Q: The target is [ribosomal protein bS18]-alanine N-acetyltransferase from Myxococcia.

Target sequence: MTHHDLPKVMDIQRVAFTNPWSFDMVQKELTQEWSTVLLVEEDGPGGVEVRGFSIFWLVTDEMHLLNVAIDHAHRRRGLGRLVIEASLEKARAHKCRIATLEVRRSNDAAIALYGSLGFRAVGMRPAYYTDNREDAVVMIKDF

Starting minibinder: MLVEYFILAEDRETGDRILLRIRARSREQAERFLERKFPDYRSVLRIRGRLYPDELKRPWKGFAVYDADNPGAYYFERKGFDVENVAV

Structure prediction before any mutation:
């Protein structure tokens, strides 16, 4: 990802999440040595269009999956699974031992998707999400 | 500068899908590589990410990695790996 991609990434962020990442937070990931942003791209009538993204860190032997979003208009096409699979492959290539993430306790669809990719629930963070004080499920995948 | 593309490609006749990893300097170069090496397939979707310097130096296991600048060396970063396809 380059700074040219930021406007579309922010458009997706604002629609996808109740409490989206700020422009400054996403921009900072461009400069962090351990950070990776993957962009899902598709040809459209006006040229190349960004359909979604993942943001993750590769730190020592661990992957931290921080943020995944697909453009609302393009959900239920398997794009979320695809970008997470690509993210996990980069982590495997980096020799990561584990991957970790947090997900809203109420997000049954995301939990099921992560489960199908080899993640398992290992704990909770109480009142993790500040907007409604929802718990986070902590999930881990062993490579 | 090299960029990594995961290209979801679809067989024009059967509709079967594979996921290819192609290192290229542009989208156009990656697409030309696909057309040349996998002519029965069309590009459906791309996942674009940067390459870190340590990724260029590390051996990869589990996937073949293609380099569009050097088509004859598309397996140069692996030993003992088989090419695997990912269905969606």
């Amino acid at each position: 990802m380059t700074h040219h991609d930021l406007p579309k990434v922010m458009d997706i962020q604002r629609v996808a999440f109740t409490n989206p990442w700020s422009f400054d937070m996403v921009q900072k990931e461009l400069t962090q040595e351990w950070s990776t942003v993957l962009l899902v791209e598709e040809d459209g009538p006006g040229g190349v269009e960004v359909r979604g993204f993942s943001i993750f860190w590769l730190v020592t032997d661990e992957m931290h999956l921080l943020n995944v979003a697909i453009d609302h208009a393009h959900r239920r096409r398997g794009l979320g699974r695809l970008v997470i699979e690509a993210s996990l492959e980069k982590a495997r290539a980096h020799k990561c031992r584990i991957a970790t993430l947090e997900v809203r306790r109420s997000n049954d669809a995301a939990i099921a998707l992560y489960g199908s990719l080899g993640f398992r629930a290992v704990g909770m963070r109480p009142a993790y999400y500040t907007d409604n004080r929802e718990d986070a499920v902590v999930m881990i995948k062993d490579f | 500068m090299l960029v990594e593309y995961f290209i979801l490609a679809e067989d024009r006749e059967t509709g079967d899908r594979i996921l290819l990893r192609i290192r290229a300097r542009s989208r156009e170069q990656a697409e030309r590589f696909l057309e040349r090496k996998f002519p029965d397939y069309r590009s459906v979707l791309r996942i674009r990410g940067r390459l870190y310097p340590d990724e260029l130096k590390r051996p990869w296991k589990g996937f073949a990695v293609y380099d569009a600048d050097n088509p004859g060396a598309y397996y140069f970063e692996r030993k003992g790996f088989d090419v695997e396809n990912v269905a969606v």

A: Every structure and binding outcome here is a computed prediction, with nothing measured in an experiment.

Q: What does F63M do, in a binder loop?

A: Predicted binding is essentially unchanged, so the starting design remains the current lead. F63 rests against target E89, while methionine finds no lasting partner. The binder also shifts, and its W60 leaves target A93. Neither contact seems essential.

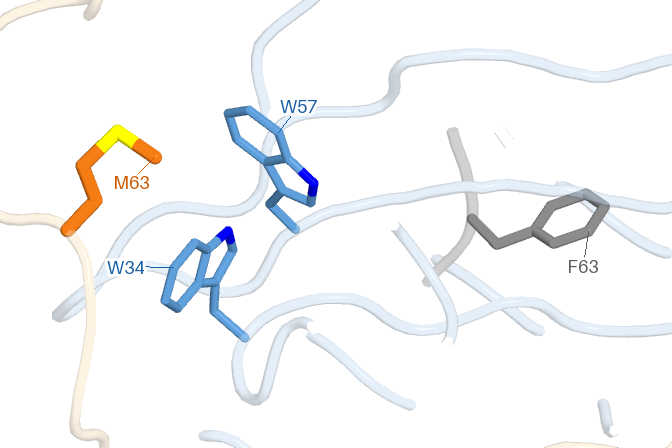
F63M near target W34 and W57, with the old binder overlaid on the new pose; close-ups show old side chains gray, new ones orange and target residues blue. Here and below, any dashes link polar atoms that lie close in one sampled model; the discussion ignores those that don't recur across predictions.

Q: What about V44M+L45E+F63I?

A: Predicted binding is far weaker, and the binder cannot be placed reliably. In the current lead, L45 on the third strand lies against target V40, E42 and L79, while V44 only grazes target E42. Putting a negative charge beside hydrophobic residues and another glutamate is a plausible cause, though the mutations are not separated.

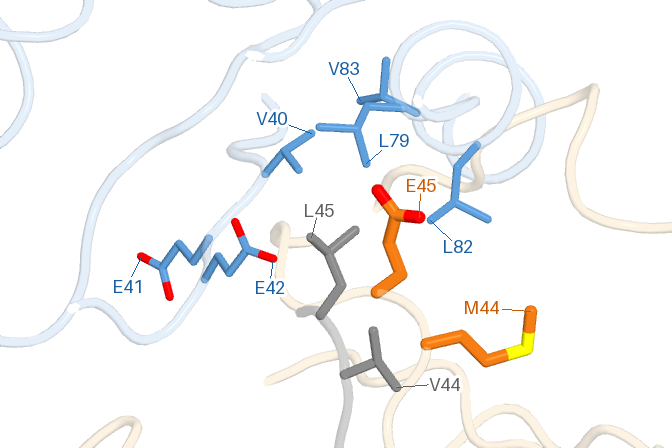
L45E and V44M overlaid on the earlier pose, with target V40, E41, E42, L79, L82 and V83.

Q: And R27S+R46E+P59L?

A: These are expected to hurt badly, leaving no dependable model of the complex. Binder R46 forms a salt bridge with target D43, which glutamate would probably repel. Serine may also lose the contact R27 makes from the first helix to target V48. Loop residue P59 only brushes target K95.

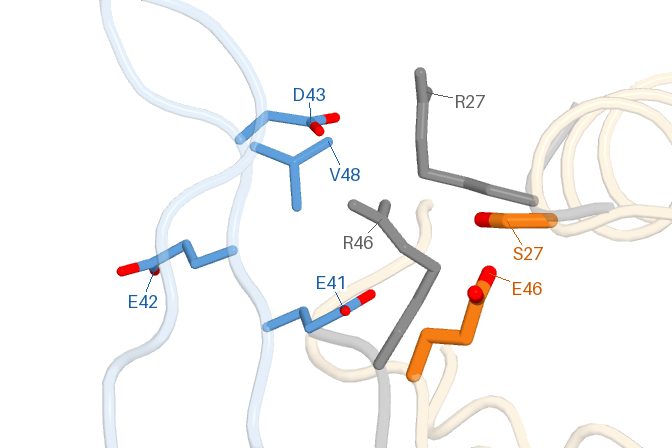
R46E and R27S overlaid on the earlier pose, with target E41, E42, D43 and V48.

Q: How does Y52T fare, in the loop after the third strand?

A: Predicted binding is much stronger, and this design becomes the current lead. Y52 lies against target T36 and hydrogen-bonds to it and to the backbone of S35, whereas threonine only skims the area. The binder repositions: P53 meets target E33, and D54 settles against target H94 with a hydrogen bond. Binder L45 leaves target L79, and W60 leaves target A93. The bulky tyrosine may have been preventing a better overall fit, despite its own contacts.

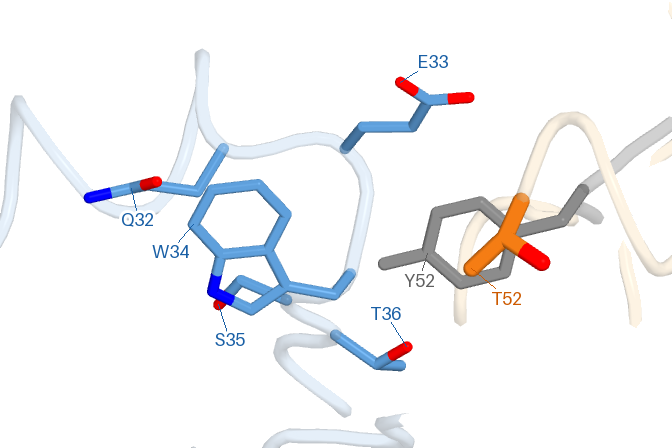
Y52T beside target Q32, E33, W34, S35 and T36.

Q: What happens with Q29L+P71V+Y74E?

A: Predicted binding holds about level, and the mutations are not kept. Binder positions 29 and 74 have no stable partner before or after. Loop residue 71 trades target R81 for E85 as the binder shifts, while L45 loses target V40 and D54 loses its hydrogen bond to target H94.

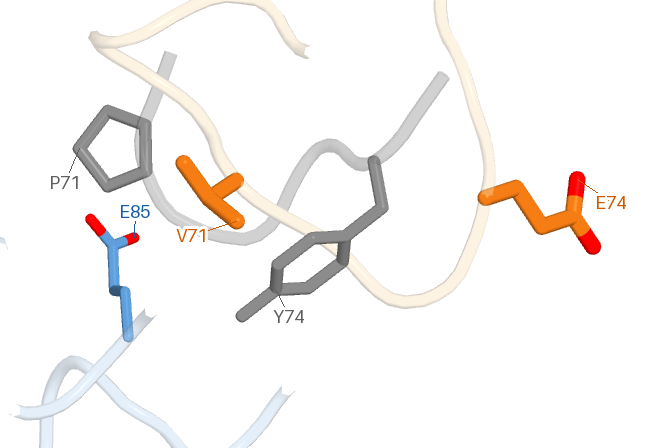
P71V and Y74E with target E85, the old binder overlaid on the new pose.

Q: What about E4F, on the first strand?

A: It is expected to hurt severely, and the binder's placement becomes uncertain. E4 forms a salt bridge with K90 on a target helix. Phenylalanine offers that lysine no countercharge, so this single mutation suggests the pairing matters.

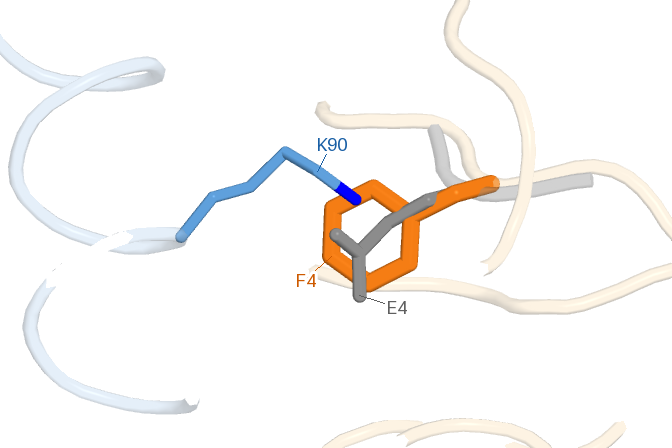
E4F beside target K90.

Q: And E4K+I47T+R50G?

A: Predicted binding is again far weaker, with no trustworthy arrangement. Lysine at binder position 4 would bring a like charge toward target K90. I47 nestles among target L38, V40, L82, V83 and A86, a hydrophobic patch poorly suited to polar threonine. R50 hydrogen-bonds to the target backbone at Q32 and S35, and glycine has no side chain to offer. Any of these could contribute.

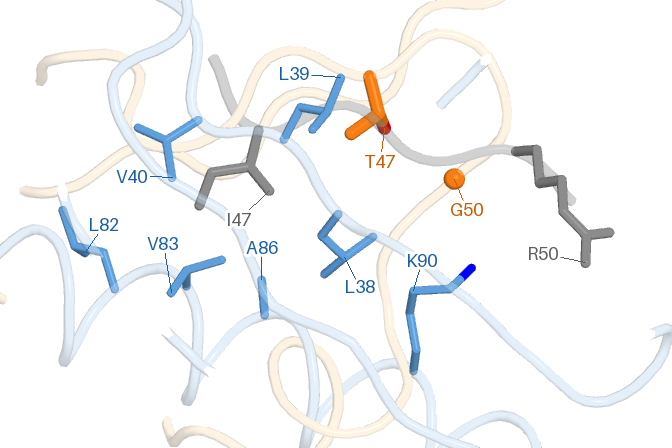
R50G and I47T overlaid on the earlier pose, with target L38, L39, V40, L82, V83, A86 and K90.

Q: How does I47V+L51I+E55A compare?

A: It is expected to hurt a great deal, and no convincing complex emerges. Valine may underfill the patch that I47 occupies, while alanine cannot keep the salt bridge from E55, on the binder's second helix, to target K90. L51 only grazes that lysine. The loss cannot be assigned to one mutation.

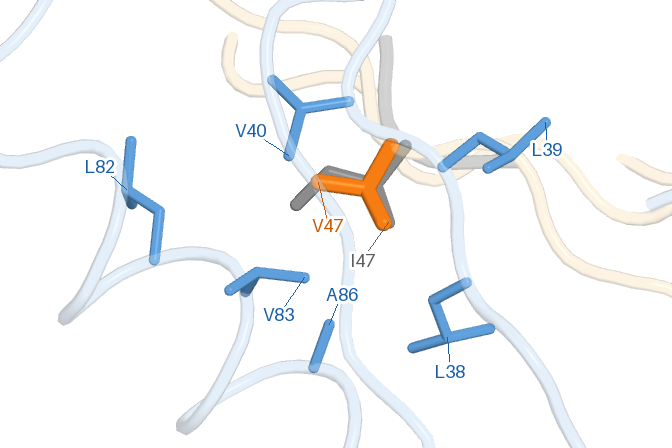
I47V overlaid on the earlier pose, with target L38, L39, V40, L82, V83 and A86.

Q: What about R46E+R58T+Y74F?

A: Much weaker binding is predicted, with the binder's position unresolved. Binder R58 only brushes target H94, and Y74 has no regular partner. That makes R46E, facing target D43, the likeliest cause. It now appears in two poorly performing designs, although always with other mutations.

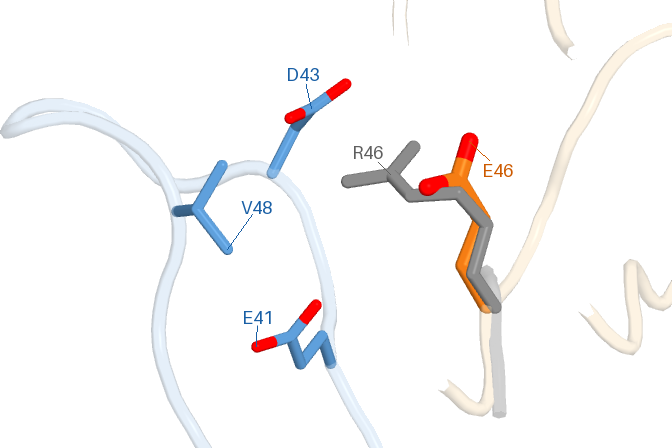
R46E with target E41, D43 and V48.

Q: And R48E alone, on the third strand?

A: That is expected to hurt heavily, leaving no reliable binding mode. R48 forms salt bridges with target D5 and E41, and its backbone hydrogen-bonds to target L39. Glutamate would probably turn both attractions into repulsions and may unsettle the strand pairing too.

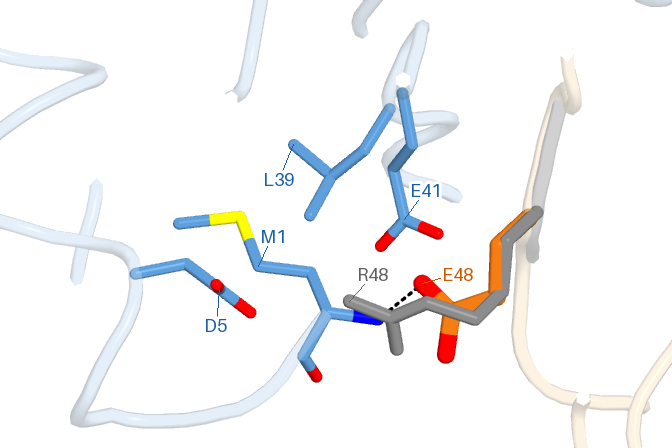
R48E with target M1, D5, L39 and E41.

Q: What does F6Q+R27K+V44N do?

A: Predicted binding becomes far weaker, and the model cannot settle on a placement. F6, on the binder's first strand, covers target A86, E89 and K90. Polar glutamine may be a poor substitute for a ring resting on alanine and the carbon stems of charged residues. The changes at R27, against target V48, and V44, near target E42, could also matter.

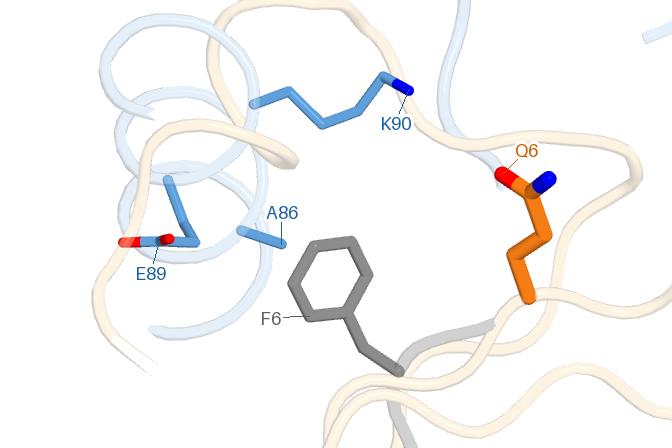
F6Q overlaid on the earlier pose, with target A86, E89 and K90.

Q: And L45Y+R46Y+G49L, all on the third strand?

A: Together they are expected to hurt greatly, with no credible complex modelled. Tyrosine may crowd the spot where L45 meets target V40 and E42, and it cannot reproduce R46's salt bridge to target D43. Leucine adds bulk where G49 lies just off target V37 and L38. Their separate effects are unknown.

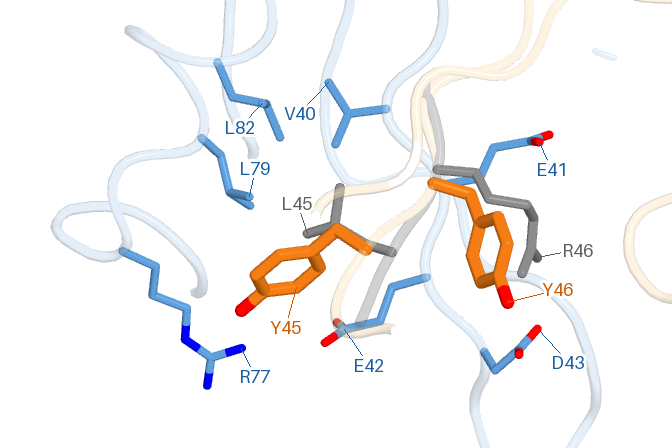
L45Y and R46Y with target V40, E41, E42, D43, R77, L79 and L82.

Q: How about G49S+P71M+V88P?

A: Predicted binding is stronger, and all three carry forward in the current lead. Binder S49 touches and hydrogen-bonds to target K90, which glycine did not. M71 lies along target E85 and E89, where proline met R81. Binder position 88 stays free of lasting contacts. The serine's hydroxyl and the methionine's reach are both plausible contributors, but neither is isolated.

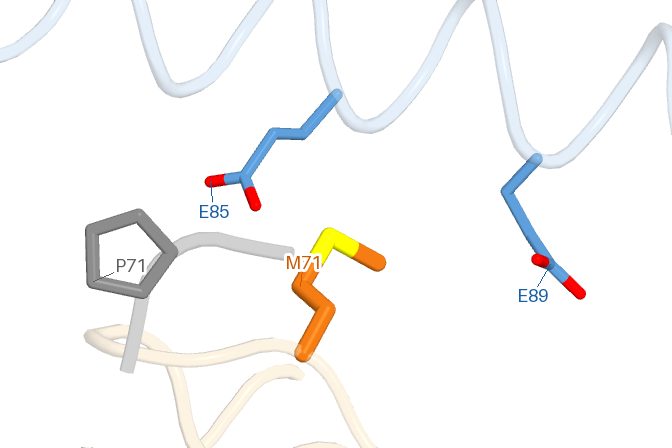
P71M with target E85 and E89, the old binder overlaid on the new pose.

Q: What follows from E31L+D67N+A73P?

A: No real change in binding is predicted, so the current lead stays. These positions, in the binder's first helix and its fourth and fifth strands, make no sustained contact with the target in either design.

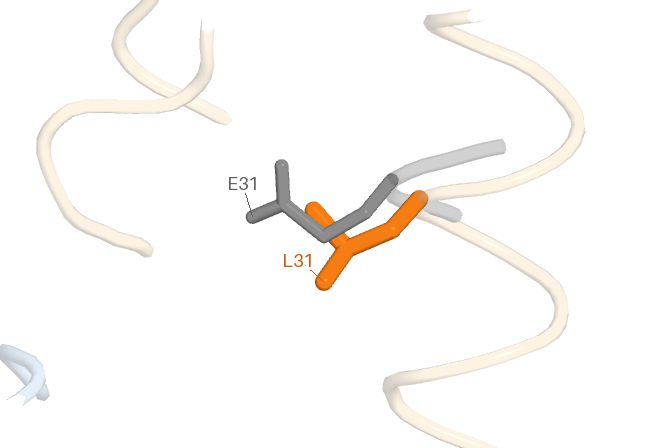
E31L, with no target residue close enough to draw.

Q: And A73P by itself?

A: It is expected neither to help nor to hurt, and is not kept. Neither alanine nor proline engages the target from this fifth-strand position.

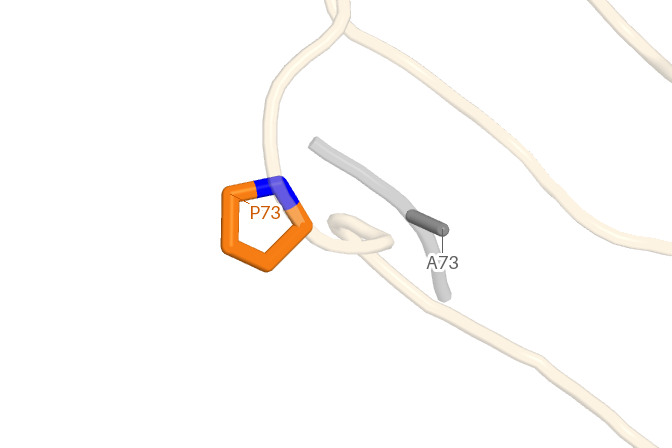
A73P, with the old binder overlaid on the new pose and no target residue close enough to draw.

Q: What about L45K+R58Q+Y75W?

A: Predicted binding is much weaker. Binder K45 gains a salt bridge with target E42 and touches L79, but leaves V40 and approaches the positive R77. Q58 loses R58's hydrogen bond to the backbone of target A93, and W75 loses a faint contact with target R92. New contacts from R46 to target E41 and S49 to target L38 do not compensate. Position 45 may prefer leucine's size and hydrophobicity, though it never changes alone.

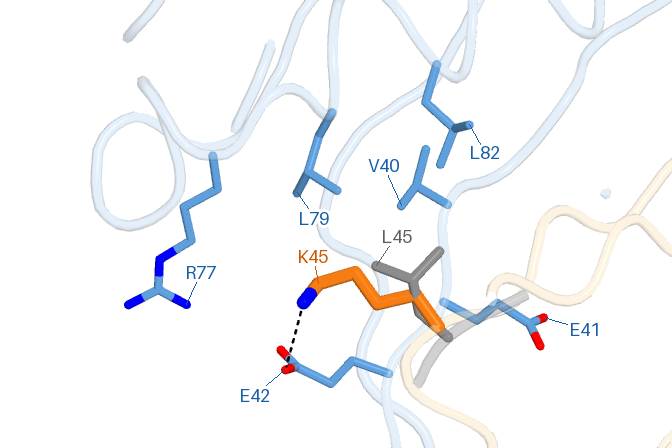
L45K with target V40, E41, E42, R77, L79 and L82.

Q: How does S49N do?

A: It is expected to hurt, so serine stays. Asparagine keeps the hydrogen bond to target K90 and adds contact with target L38, while binder R46 gains a salt bridge to target E41. The contacts do not explain the loss. The site may simply suit a small residue, which would also fit the earlier design containing G49L.

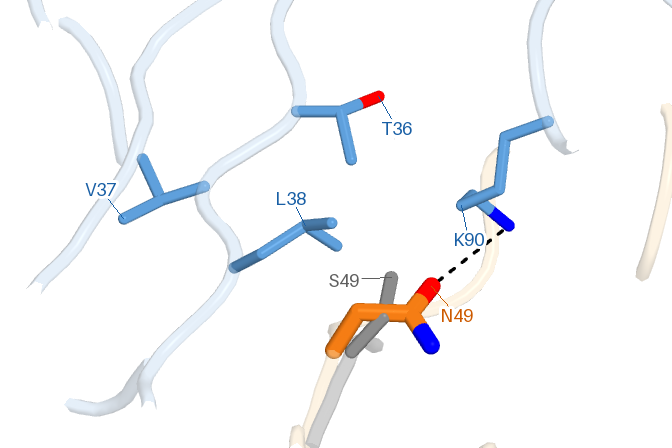
S49N with target T36, V37, L38 and K90.

Q: And D40G, in a binder loop?

A: Predicted binding stays about the same, and the mutation is left out. Neither residue has a steady partner on the target. Binder R27 loses its contact with target V48, apparently at little cost.

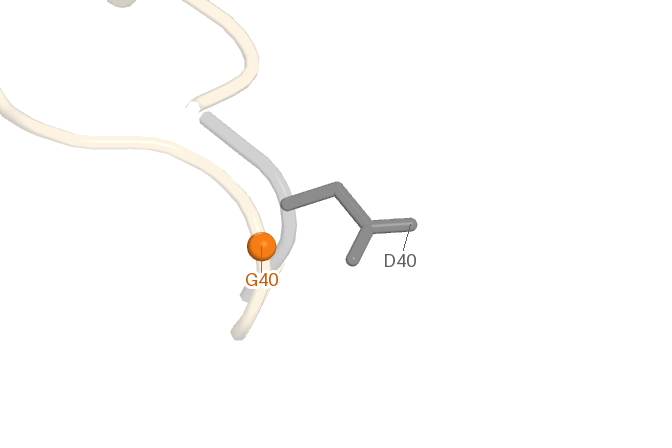
D40G, with no target residue close enough to draw.

Q: What does E55K do, on the second helix?

A: Far weaker binding is predicted. The salt bridge to target K90 disappears, and the new lysine hydrogen-bonds to target T36 instead. Binder R50 loses its hydrogen bonds to the target backbone at Q32 and S35, and P53 leaves target E33, although R46 gains a salt bridge to target E41. Together with the design containing E55A, this suggests that a negative charge here helps hold the neighboring loop against the target.

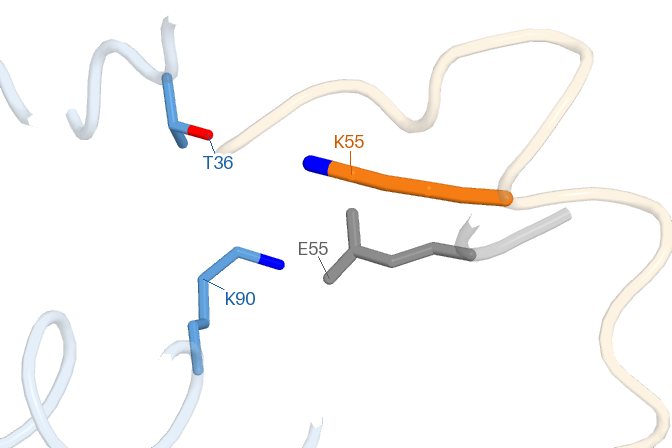
E55K with target T36 and K90.

Q: Which design is best overall?

A: The one carrying G49S+Y52T+P71M+V88P. Its predicted binding is far stronger than the starting design's, and its interface is modelled with confidence.

Final sequence: MLVEYFILAEDRETGDRILLRIRARSREQAERFLERKFPDYRSVLRIRSRLTPDELKRPWKGFAVYDADNMGAYYFERKGFDVENVAP

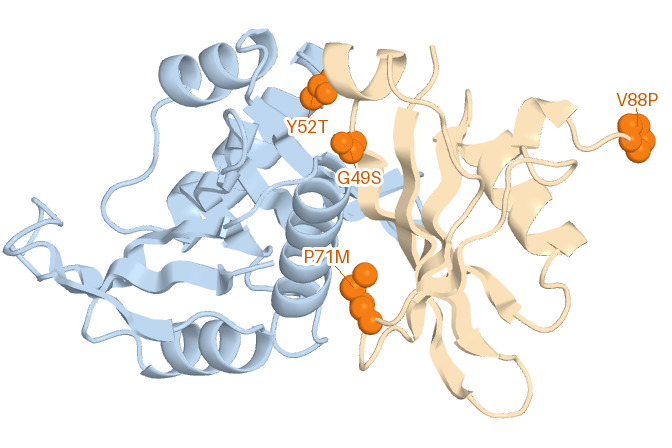
The final complex, with the target pale blue, the binder pale orange and side chains that differ from the start as orange spheres.

Q: What does this target want from a binder?

A: The predictions favor a strand that pairs with the target backbone at L39 and E41, with side chains matched to the surfaces on either side. Binder R48 supplies positive charge to target D5 and E41, and R46 does so to D43. Hydrophobic I47 sits on target L38, L82 and A86, with L45 on V40 and F6 on the target's helix. Single mutations support R48, whereas the evidence for positions 6, 45, 46 and 47 comes from combinations.

Around target K90, the predictions favor acidic residues at binder positions 4 and 55 and a small serine at 49. They prefer threonine to tyrosine at 52, with the nearby R50, P53 and D54 meeting the target. Methionine at 71, along target E85 and E89, may add support.

The things to avoid are removing or reversing those paired charges, enlarging position 49, and probably making the hydrophobic contacts polar. Extra contacts alone do not guarantee stronger predicted binding, and designs that change only positions away from the target make little difference.